How does a small protein grip a helical surface where oily and charged side chains lie close together? This site, on a DUF1428 family protein from Bacillaceae, mixes methionines and tyrosines with lysines and acids, so a binder must cover the nonpolar parts without burying charges unpaired. All structures and outcomes here are computed predictions, and none comes from an assay.

Target sequence: MYTVLCFFRVKKKNVEQFVKMTRKSGDILESHGTISHHVYFSNMLTGRQGSMGVLNLMEVDEDEELLMAQSVFNSEDHYYEVMKSVKSNDMIHYLDEYLKDLVEMTRVVTSSFTTKHPQ

Starting minibinder, 65 residues: GAEEMAAAAKKIASKIVDAYFEAGTPPKAMKKVLGELSEEELDLTVKYMMKFFPEKRAELEKAKQ

Computed backbone of the complex, before any changes:
């Protein structure tokens, strides 16, 4: 299993539209082989029982919400296969350009994780 | 009704797709139109866009020949 997590700081006025359009992008990814795609609203961002909360790592303004999108793949190779498959997809390109007006791309945090220990 | 909503969604989707291939990015006015749609209208509009994007690309590629 291979997963990609993206964190978005979205102005509250734009959250509804961002979520709707991001979900449509996820539908296209799933149609090209992505196992699952979900958008999550923030819930508990402060630390628990001595742990550090995510707000210590990311500044979220008062007029913003922190959202997270997760895409799941069978493997890193499967991820690259899906990305290659959508590379020429005009709808994905349109949605990417649409979404860039709703978020500051330099403030987007992207990460990937795998259940397979790397060599 | 449902037929009227579908006709409106097709018209909006067609305009968006045509503008995309003319400009290469979503025009600001078309972004505003999408933002004002109800969830049901948006779903239909996106569904037609998903159909019209490949149709328009094929049309334009054929015209180059």
């Amino acid at each position: 299993m291979y997963t990609v997590l993206c964190f978005f700081r979205v102005k509250k006025k734009n959250v509804e539209q961002f979520v709707k359009m991001t979900r449509k992008s996820g539908d296209i990814l799933e149609s090209h082989g992505t196992i699952s795609h979900h958008v999550y609203f923030s819930n508990m961002l402060t630390g628990r029982q001595g742990s550090m909360g995510v707000l210590n790592l990311m500044e979220v303004d008062e007029d913003e919400e922190l959202l997270m999108a997760q895409s799941v793949f069978n493997s890193e190779d499967h991820y690259y296969e899906v990305m290659k498959s959508v590379k020429s997809n005009d709808m994905i390109h349109y949605l990417d350009e649409y979404l860039k007006d709703l978020v500051e791309m330099t403030r987007v945090v992207t990460s990937s994780f795998t259940t397979k220990h790397p060599q | 009704g449902a037929e009227e909503m579908a006709a409106a969604a097709k018209k909006i989707a067609s305009k968006i797709v045509d503008a995309y291939f003319e400009a290469g990015t979503p025009p600001k006015a078309m972004k505003k139109v999408l933002g004002e749609l109800s969830e049901e209208e948006l779903d239909l509009t996106v569904k037609y866009m998903m159909k019209f994007f490949p149709e328009k690309r094929a049309e334009l590629e054929k015209a180059k020949q």

In the starting model, the binder's three helices all reach the target's Y94, and helix 3 also covers the target's M21, I28 and M91. Salt bridges form with the target's K24, D90 and D101. Each candidate is built from the running best, initially this design, and compared with it.

## Candidate 1

Q: What is your best estimate: do I16F and V46Q together strengthen, weaken or preserve binding?

A: They weaken it greatly, by this estimate. The binder's I16 rests against target Y94, and its V46 against target K24 and M91, but the variant cannot be placed reliably. A crowded ring or a buried polar amide could be responsible. Neither replacement is kept.

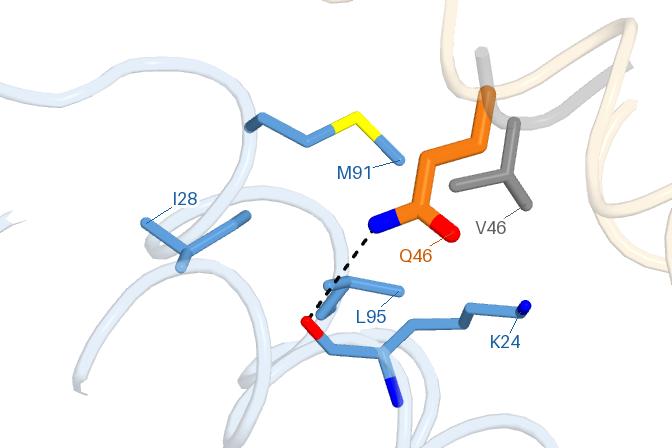
V46Q near target K24, I28, M91 and L95, with the old side chain gray, the new one orange and target residues blue. Dashes in these pictures mark polar contacts in a single prediction; the text goes by what most predictions agree on, which may be fewer bonds.

## Candidate 2

Q: How does binding shift, if at all, with F21H?

A: It is predicted to shift sharply downward. F21, in binder helix 1, lies against target D90, and with histidine no dependable pose emerges. Although histidine can hydrogen-bond to an acid, the larger nonpolar ring seems to suit this spot better. F21 stays.

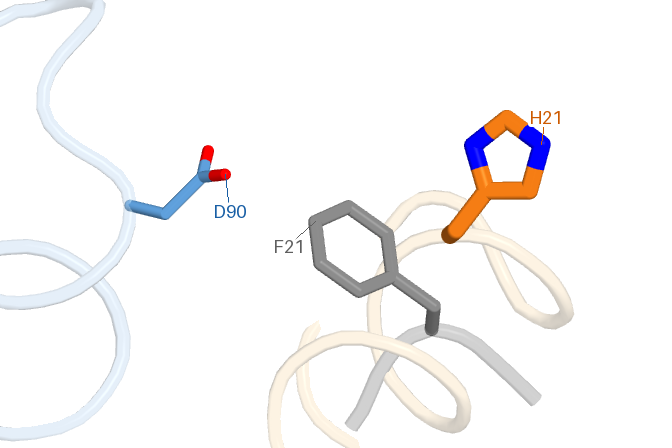
F21H beside target D90.

## Candidate 3

Q: True or false: E39K would cost the binder some binding.

A: True, and the predicted loss is large. E39, in binder helix 3, sits against target K20, whereas the lysine variant has no clear docking position. Bringing two positive charges together is a likely cause. E39 stays.

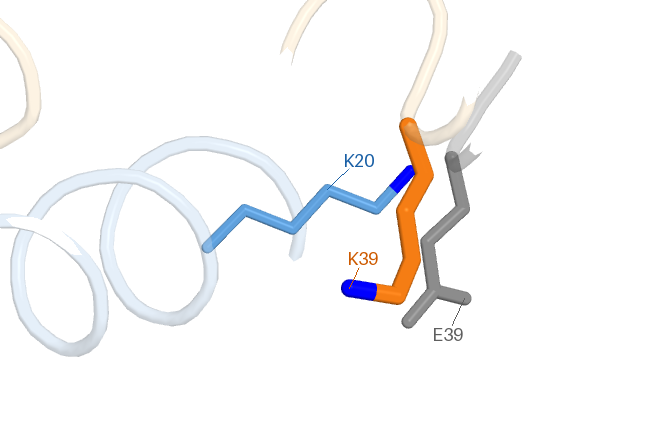
E39K laid onto the earlier design's pose, with target K20.

## Candidate 4

Q: Thinking about K31F for the binder. Worth it?

A: Probably, yes. A gain in binding is predicted. K31, in binder helix 2, touches target Y98 and forms a salt bridge with D101. Phenylalanine gives up the bridge but touches both residues, reaches target Y94 and E97, and adds a backbone hydrogen bond to Y98. A ring may suit these tyrosines better than lysine does. K31F enters the running best.

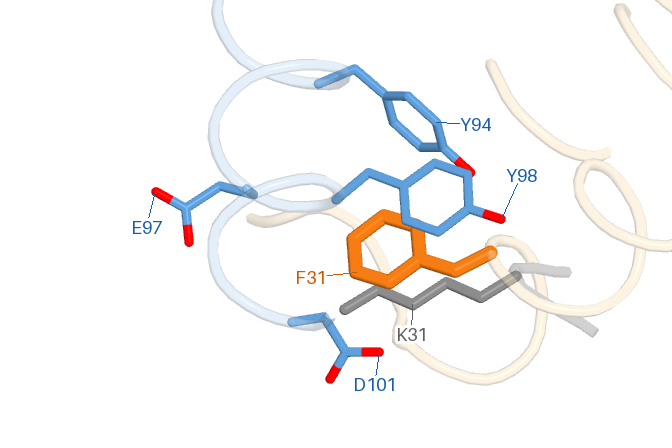
K31F among target Y94, E97, Y98 and D101.

## Candidate 5

Q: Would the binder bind better or worse after F31D?

A: Neither; predicted binding is similar. Aspartate keeps only the ring's packing against target Y98 and sits near the like-charged D101, while binder P27 gains contact with target Y94. The contacts do not readily explain the tie, which suggests the earlier gain may owe as much to removing lysine as to adding a ring. F31 stays.

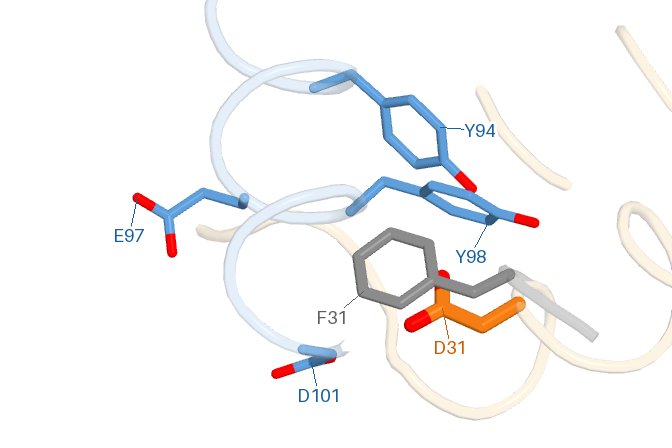
F31D among target Y94, E97, Y98 and D101.

## Candidate 6

Q: By your best estimate, does M5L strengthen, weaken or preserve binding?

A: It strengthens it, by this estimate. Neither side chain at this helix 1 position holds a lasting contact with the target, so the interface offers no explanation. Leucine might steady the binder's own fold. M5L joins K31F in the running best.

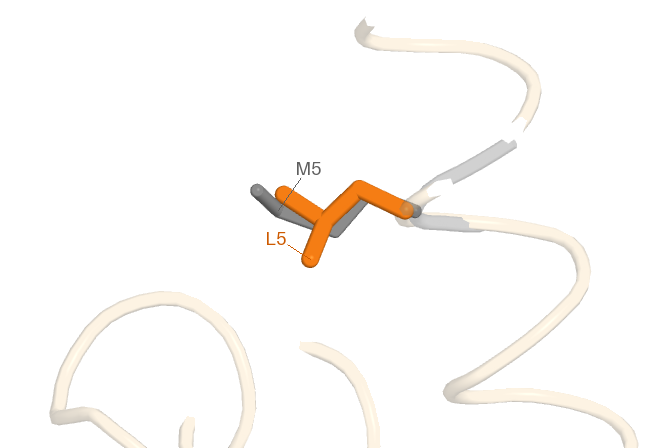
M5L, with no target residue close enough to draw.

## Candidate 7

Q: Could you tell me how binding shifts with L37Y and L42W?

A: It shifts far downward in the prediction. The binder's loop residue L37 grazes target K20, and its helix 3 residue L42 fits against target K20 and M21. With both enlarged, no convincing complex forms. Crowding is plausible, though neither replacement can be singled out. Both leucines stay.

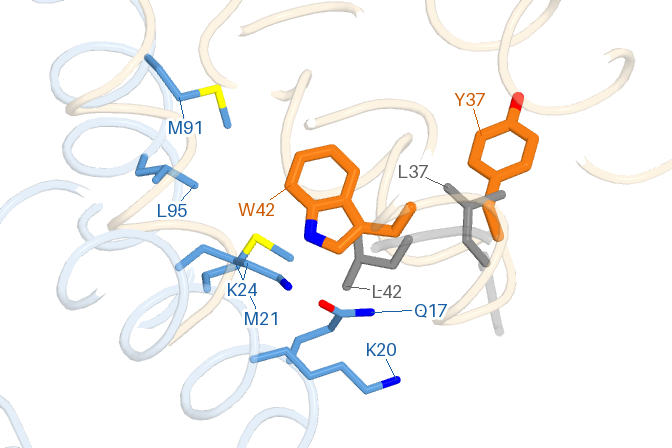
L42W and L37Y laid onto the earlier pose, with target Q17, K20, M21, K24, M91 and L95.

## Candidate 8

Q: True or false: P26I would cost the binder some binding.

A: True, a loss is predicted. Isoleucine in this binder loop meets target Y94 and E97, just as proline does. Binder Y20 even gains contact with target Y94, and binder L37 a backbone hydrogen bond to target K20. The contacts leave the loss unexplained, but proline's rigidity may help shape the loop. P26 stays.

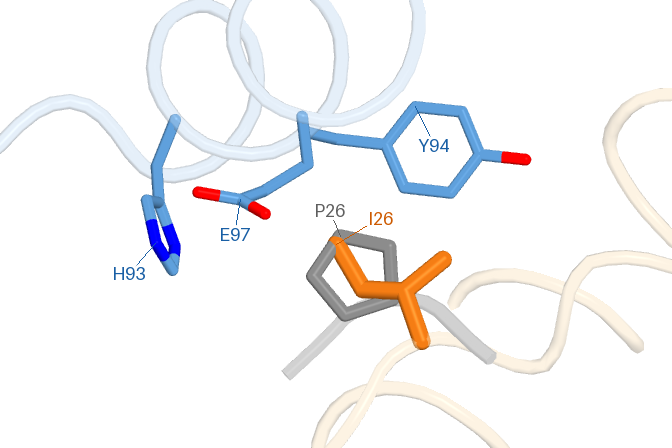
P26I beside target H93, Y94 and E97.

## Candidate 9

Q: Thinking about T25E. Worth it?

A: Not for binding; little change is expected. The binder's loop threonine only brushes target H93 and E97, and glutamate finds no regular partner. Binder P26 takes over from Y20 in packing against target H93, binder P27 meets target Y94, and binder G35 gains a backbone hydrogen bond to target Y98. These adjustments appear to balance, and T25 stays.

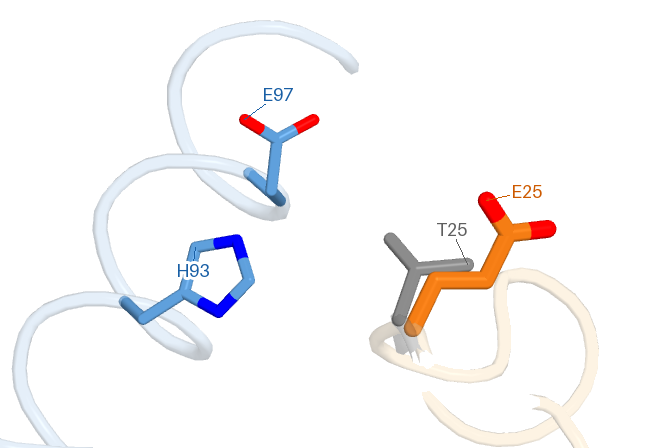
T25E near target H93 and E97.

## Candidate 10

Q: Would the binder bind better or worse after P26I with F31Y?

A: Much worse, according to the prediction. Both binder positions lose target E97, although both still meet Y94 and the tyrosine keeps the phenylalanine's other contacts. P26I alone costs less, so the added hydroxyl seems unhelpful, at least alongside the altered loop. Neither replacement is kept.

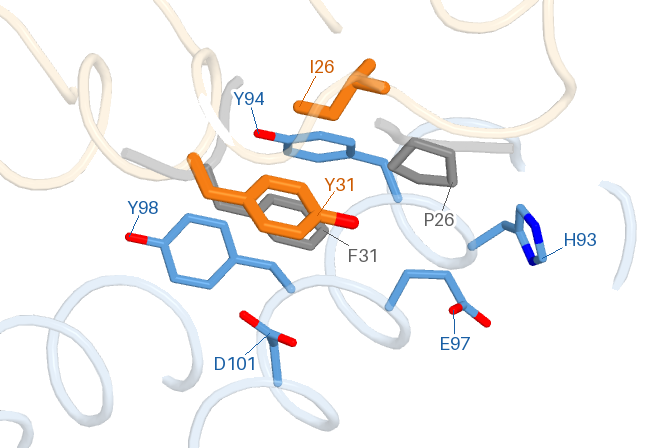
F31Y and P26I with target H93, Y94, E97, Y98 and D101.

## Candidate 11

Q: Would you estimate that M30G and E36A together strengthen, weaken or preserve binding?

A: They strengthen it, by this estimate. Both lie in binder helix 2. Position 30 only skims target Y94 before and after, and position 36 has no persistent target contact in either form. The contacts do not account for the gain, and neither replacement can claim it alone. Both join the running best.

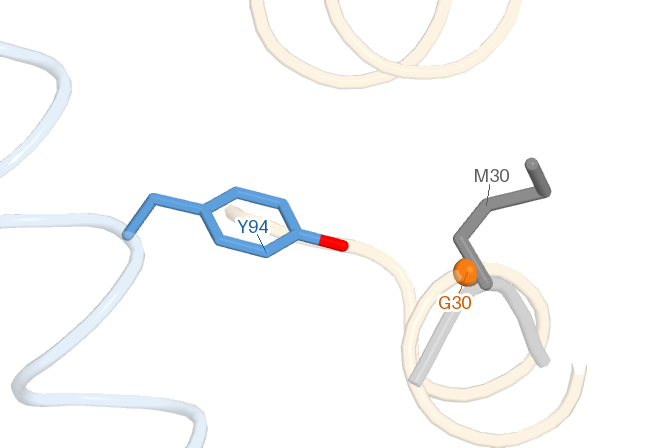
M30G near target Y94.

## Candidate 12

Q: How does binding shift, if at all, with V17F and L60E?

A: Computed binding shifts steeply downward. Binder positions 17, in helix 1, and 60, in helix 3, make no sustained target contact before or after, while binder Y20 gains contact with target Y94. Added bulk or a new charge may disturb the packing between the binder's own helices. Neither replacement is kept.

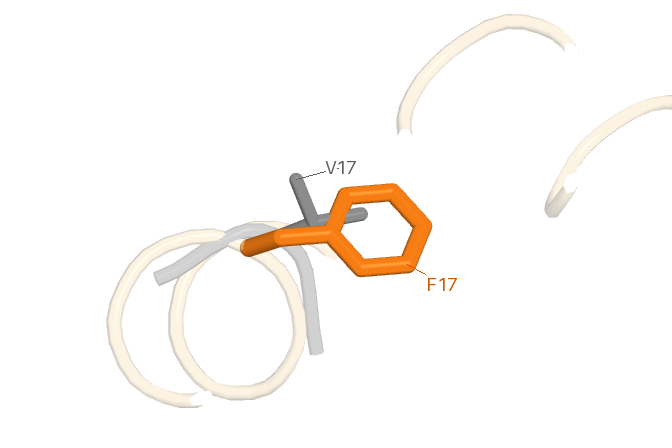
V17F, with no target residue near enough to show.

## Candidate 13

Q: True or false: M50V would cost the binder some binding.

A: False; binding is predicted to hold. In binder helix 3, the shorter valine keeps target M91 but no longer reaches target I28. Binder D43 switches its salt bridge from target K24 to K20, and binder E39 also pairs with K20 while nearing the like-charged target E16. Binder K28 loses its bridge to target D101. These exchanges seem to even out, and M50 stays.

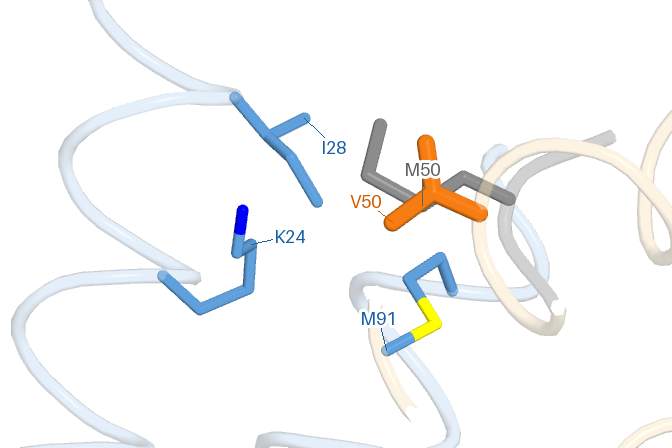
M50V with target K24, I28 and M91.

## Candidate 14

Q: Thinking about P26R for the binder. Worth it?

A: Probably not; binding is predicted to fall a long way. Arginine loses proline's hold on target Y94 and E97. New contacts from binder Y20 to target Y94 and binder L34 to target M21 do not compensate. As with isoleucine, the loop may miss proline's compact, rigid ring. P26 stays.

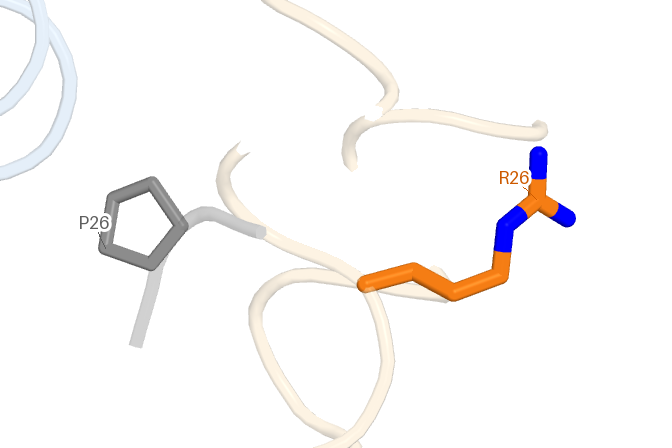
P26R, with the old binder laid onto the new pose and no target residue close enough to draw.

## Candidate 15

Q: Would the binder bind better or worse after F53A?

A: Worse, as modelled. F53, in binder helix 3, spans target D90, M91 and Y94, while alanine reaches only M91. Binder V17 and Y20 gain contact with target M91 as binder M50 loses it. Y20 also gains target Y94, but gives up packing against H93 and its hydrogen bond to D90. The rearranged neighbours apparently cannot replace the ring, so F53 stays.

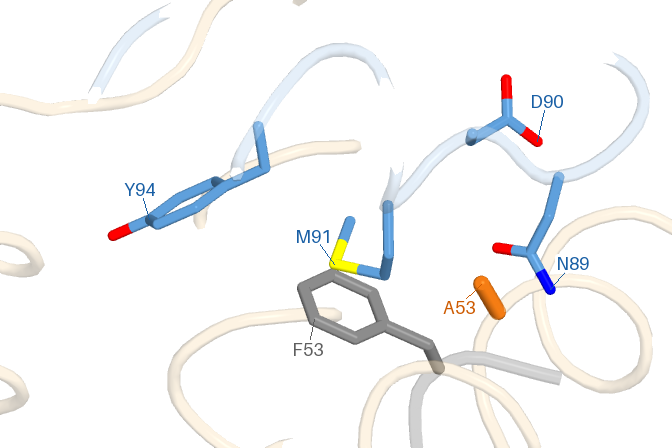
F53A with target N89, D90, M91 and Y94.

## Candidate 16

Q: What is your best estimate: do D43Y and F53N strengthen, weaken or preserve binding?

A: They weaken it severely, by this estimate. The pair removes binder D43's salt bridge to target K24 and the ring covering target D90, M91 and Y94, leaving no trustworthy pose. Losing the ring probably contributes, given F53A, but each replacement's share is unknown. Neither is kept.

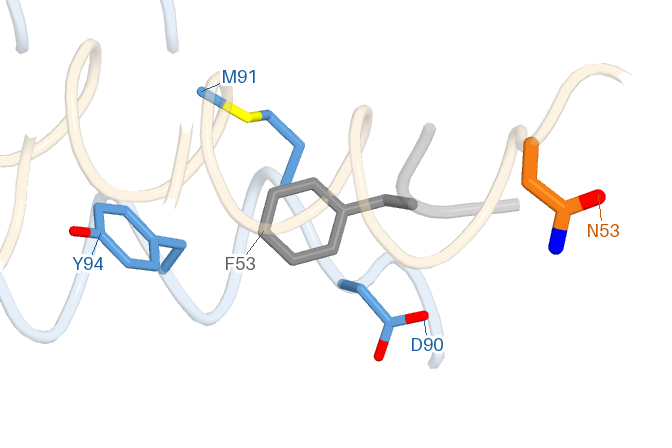
F53N laid onto the earlier pose, with target D90, M91 and Y94.

## Candidate 17

Q: Could you tell me how binding shifts with F21P?

A: It is predicted to shift far downward. Binder position 21 loses contact with target D90, though binder Y20 gains target Y94. Proline may distort helix 1, and since histidine also fares badly here, the phenyl ring itself probably matters. F21 stays.

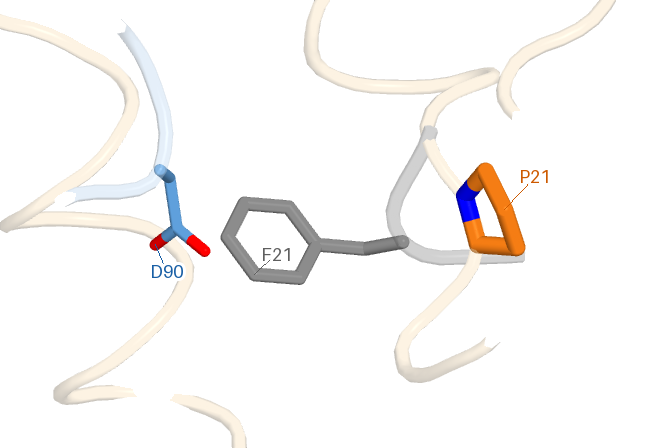
F21P beside target D90.

## Candidate 18

Q: True or false: L34R would cost the binder some binding.

A: True, and the computed loss is heavy. L34, in binder helix 2, nestles against target Y94 and Y98, while the arginine variant cannot be docked with confidence. A long, charged side chain probably fits this largely nonpolar space poorly. L34 stays.

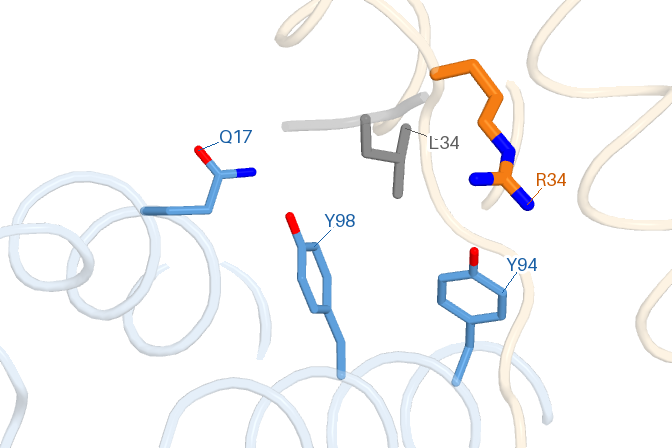
L34R laid onto the earlier pose, with target Q17, Y94 and Y98.

## The overall best

The best design carries M5L, M30G, K31F and E36A, and is predicted to bind far better than the start.

Final sequence: GAEELAAAAKKIASKIVDAYFEAGTPPKAGFKVLGALSEEELDLTVKYMMKFFPEKRAELEKAKQ

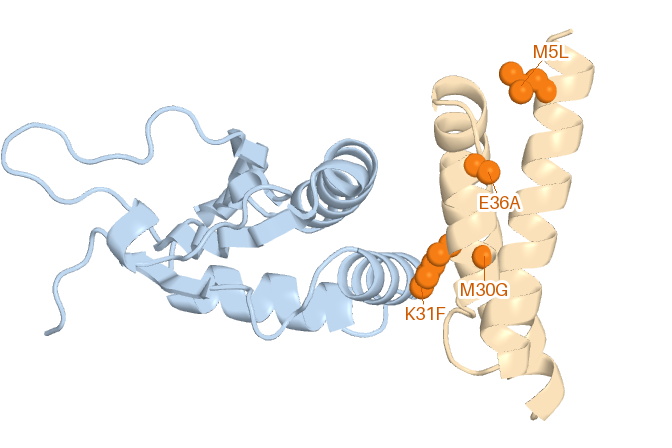
The whole final complex, with the target pale blue, the binder pale orange and side chains that differ from the start as orange spheres.

## What this target wants

The predictions favor nonpolar cover for the target's M91, Y94 and Y98, supplied by the binder's I16, P26, F31, L34, V46, M49, M50 and F53. Single replacements most clearly support a rigid proline at binder position 26, a nonpolar leucine at 34, and phenylalanine rings at 53 and at 21, beside target D90. Position 31 does better with phenylalanine, and apparently aspartate, than with lysine, while 50 accepts valine and 25 accepts glutamate.

Around that patch, the favored design sets the binder's acidic E39 and D43 by target K20 and K24, its L42 against target M21, its Y20 and R57 by target D90, and its K28 by target D101. Some of these salt bridges seem able to change at little cost.

The predictions disfavor positive charge at binder positions 26, 34 and 39, histidine or proline at 21, and loss of the ring at 53. They also disfavor the pairs I16F with V46Q, L37Y with L42W, P26I with F31Y, and V17F with L60E. Positions with little or no target contact can move predicted binding either way, so the binder's own fold likely deserves as much care as its interface.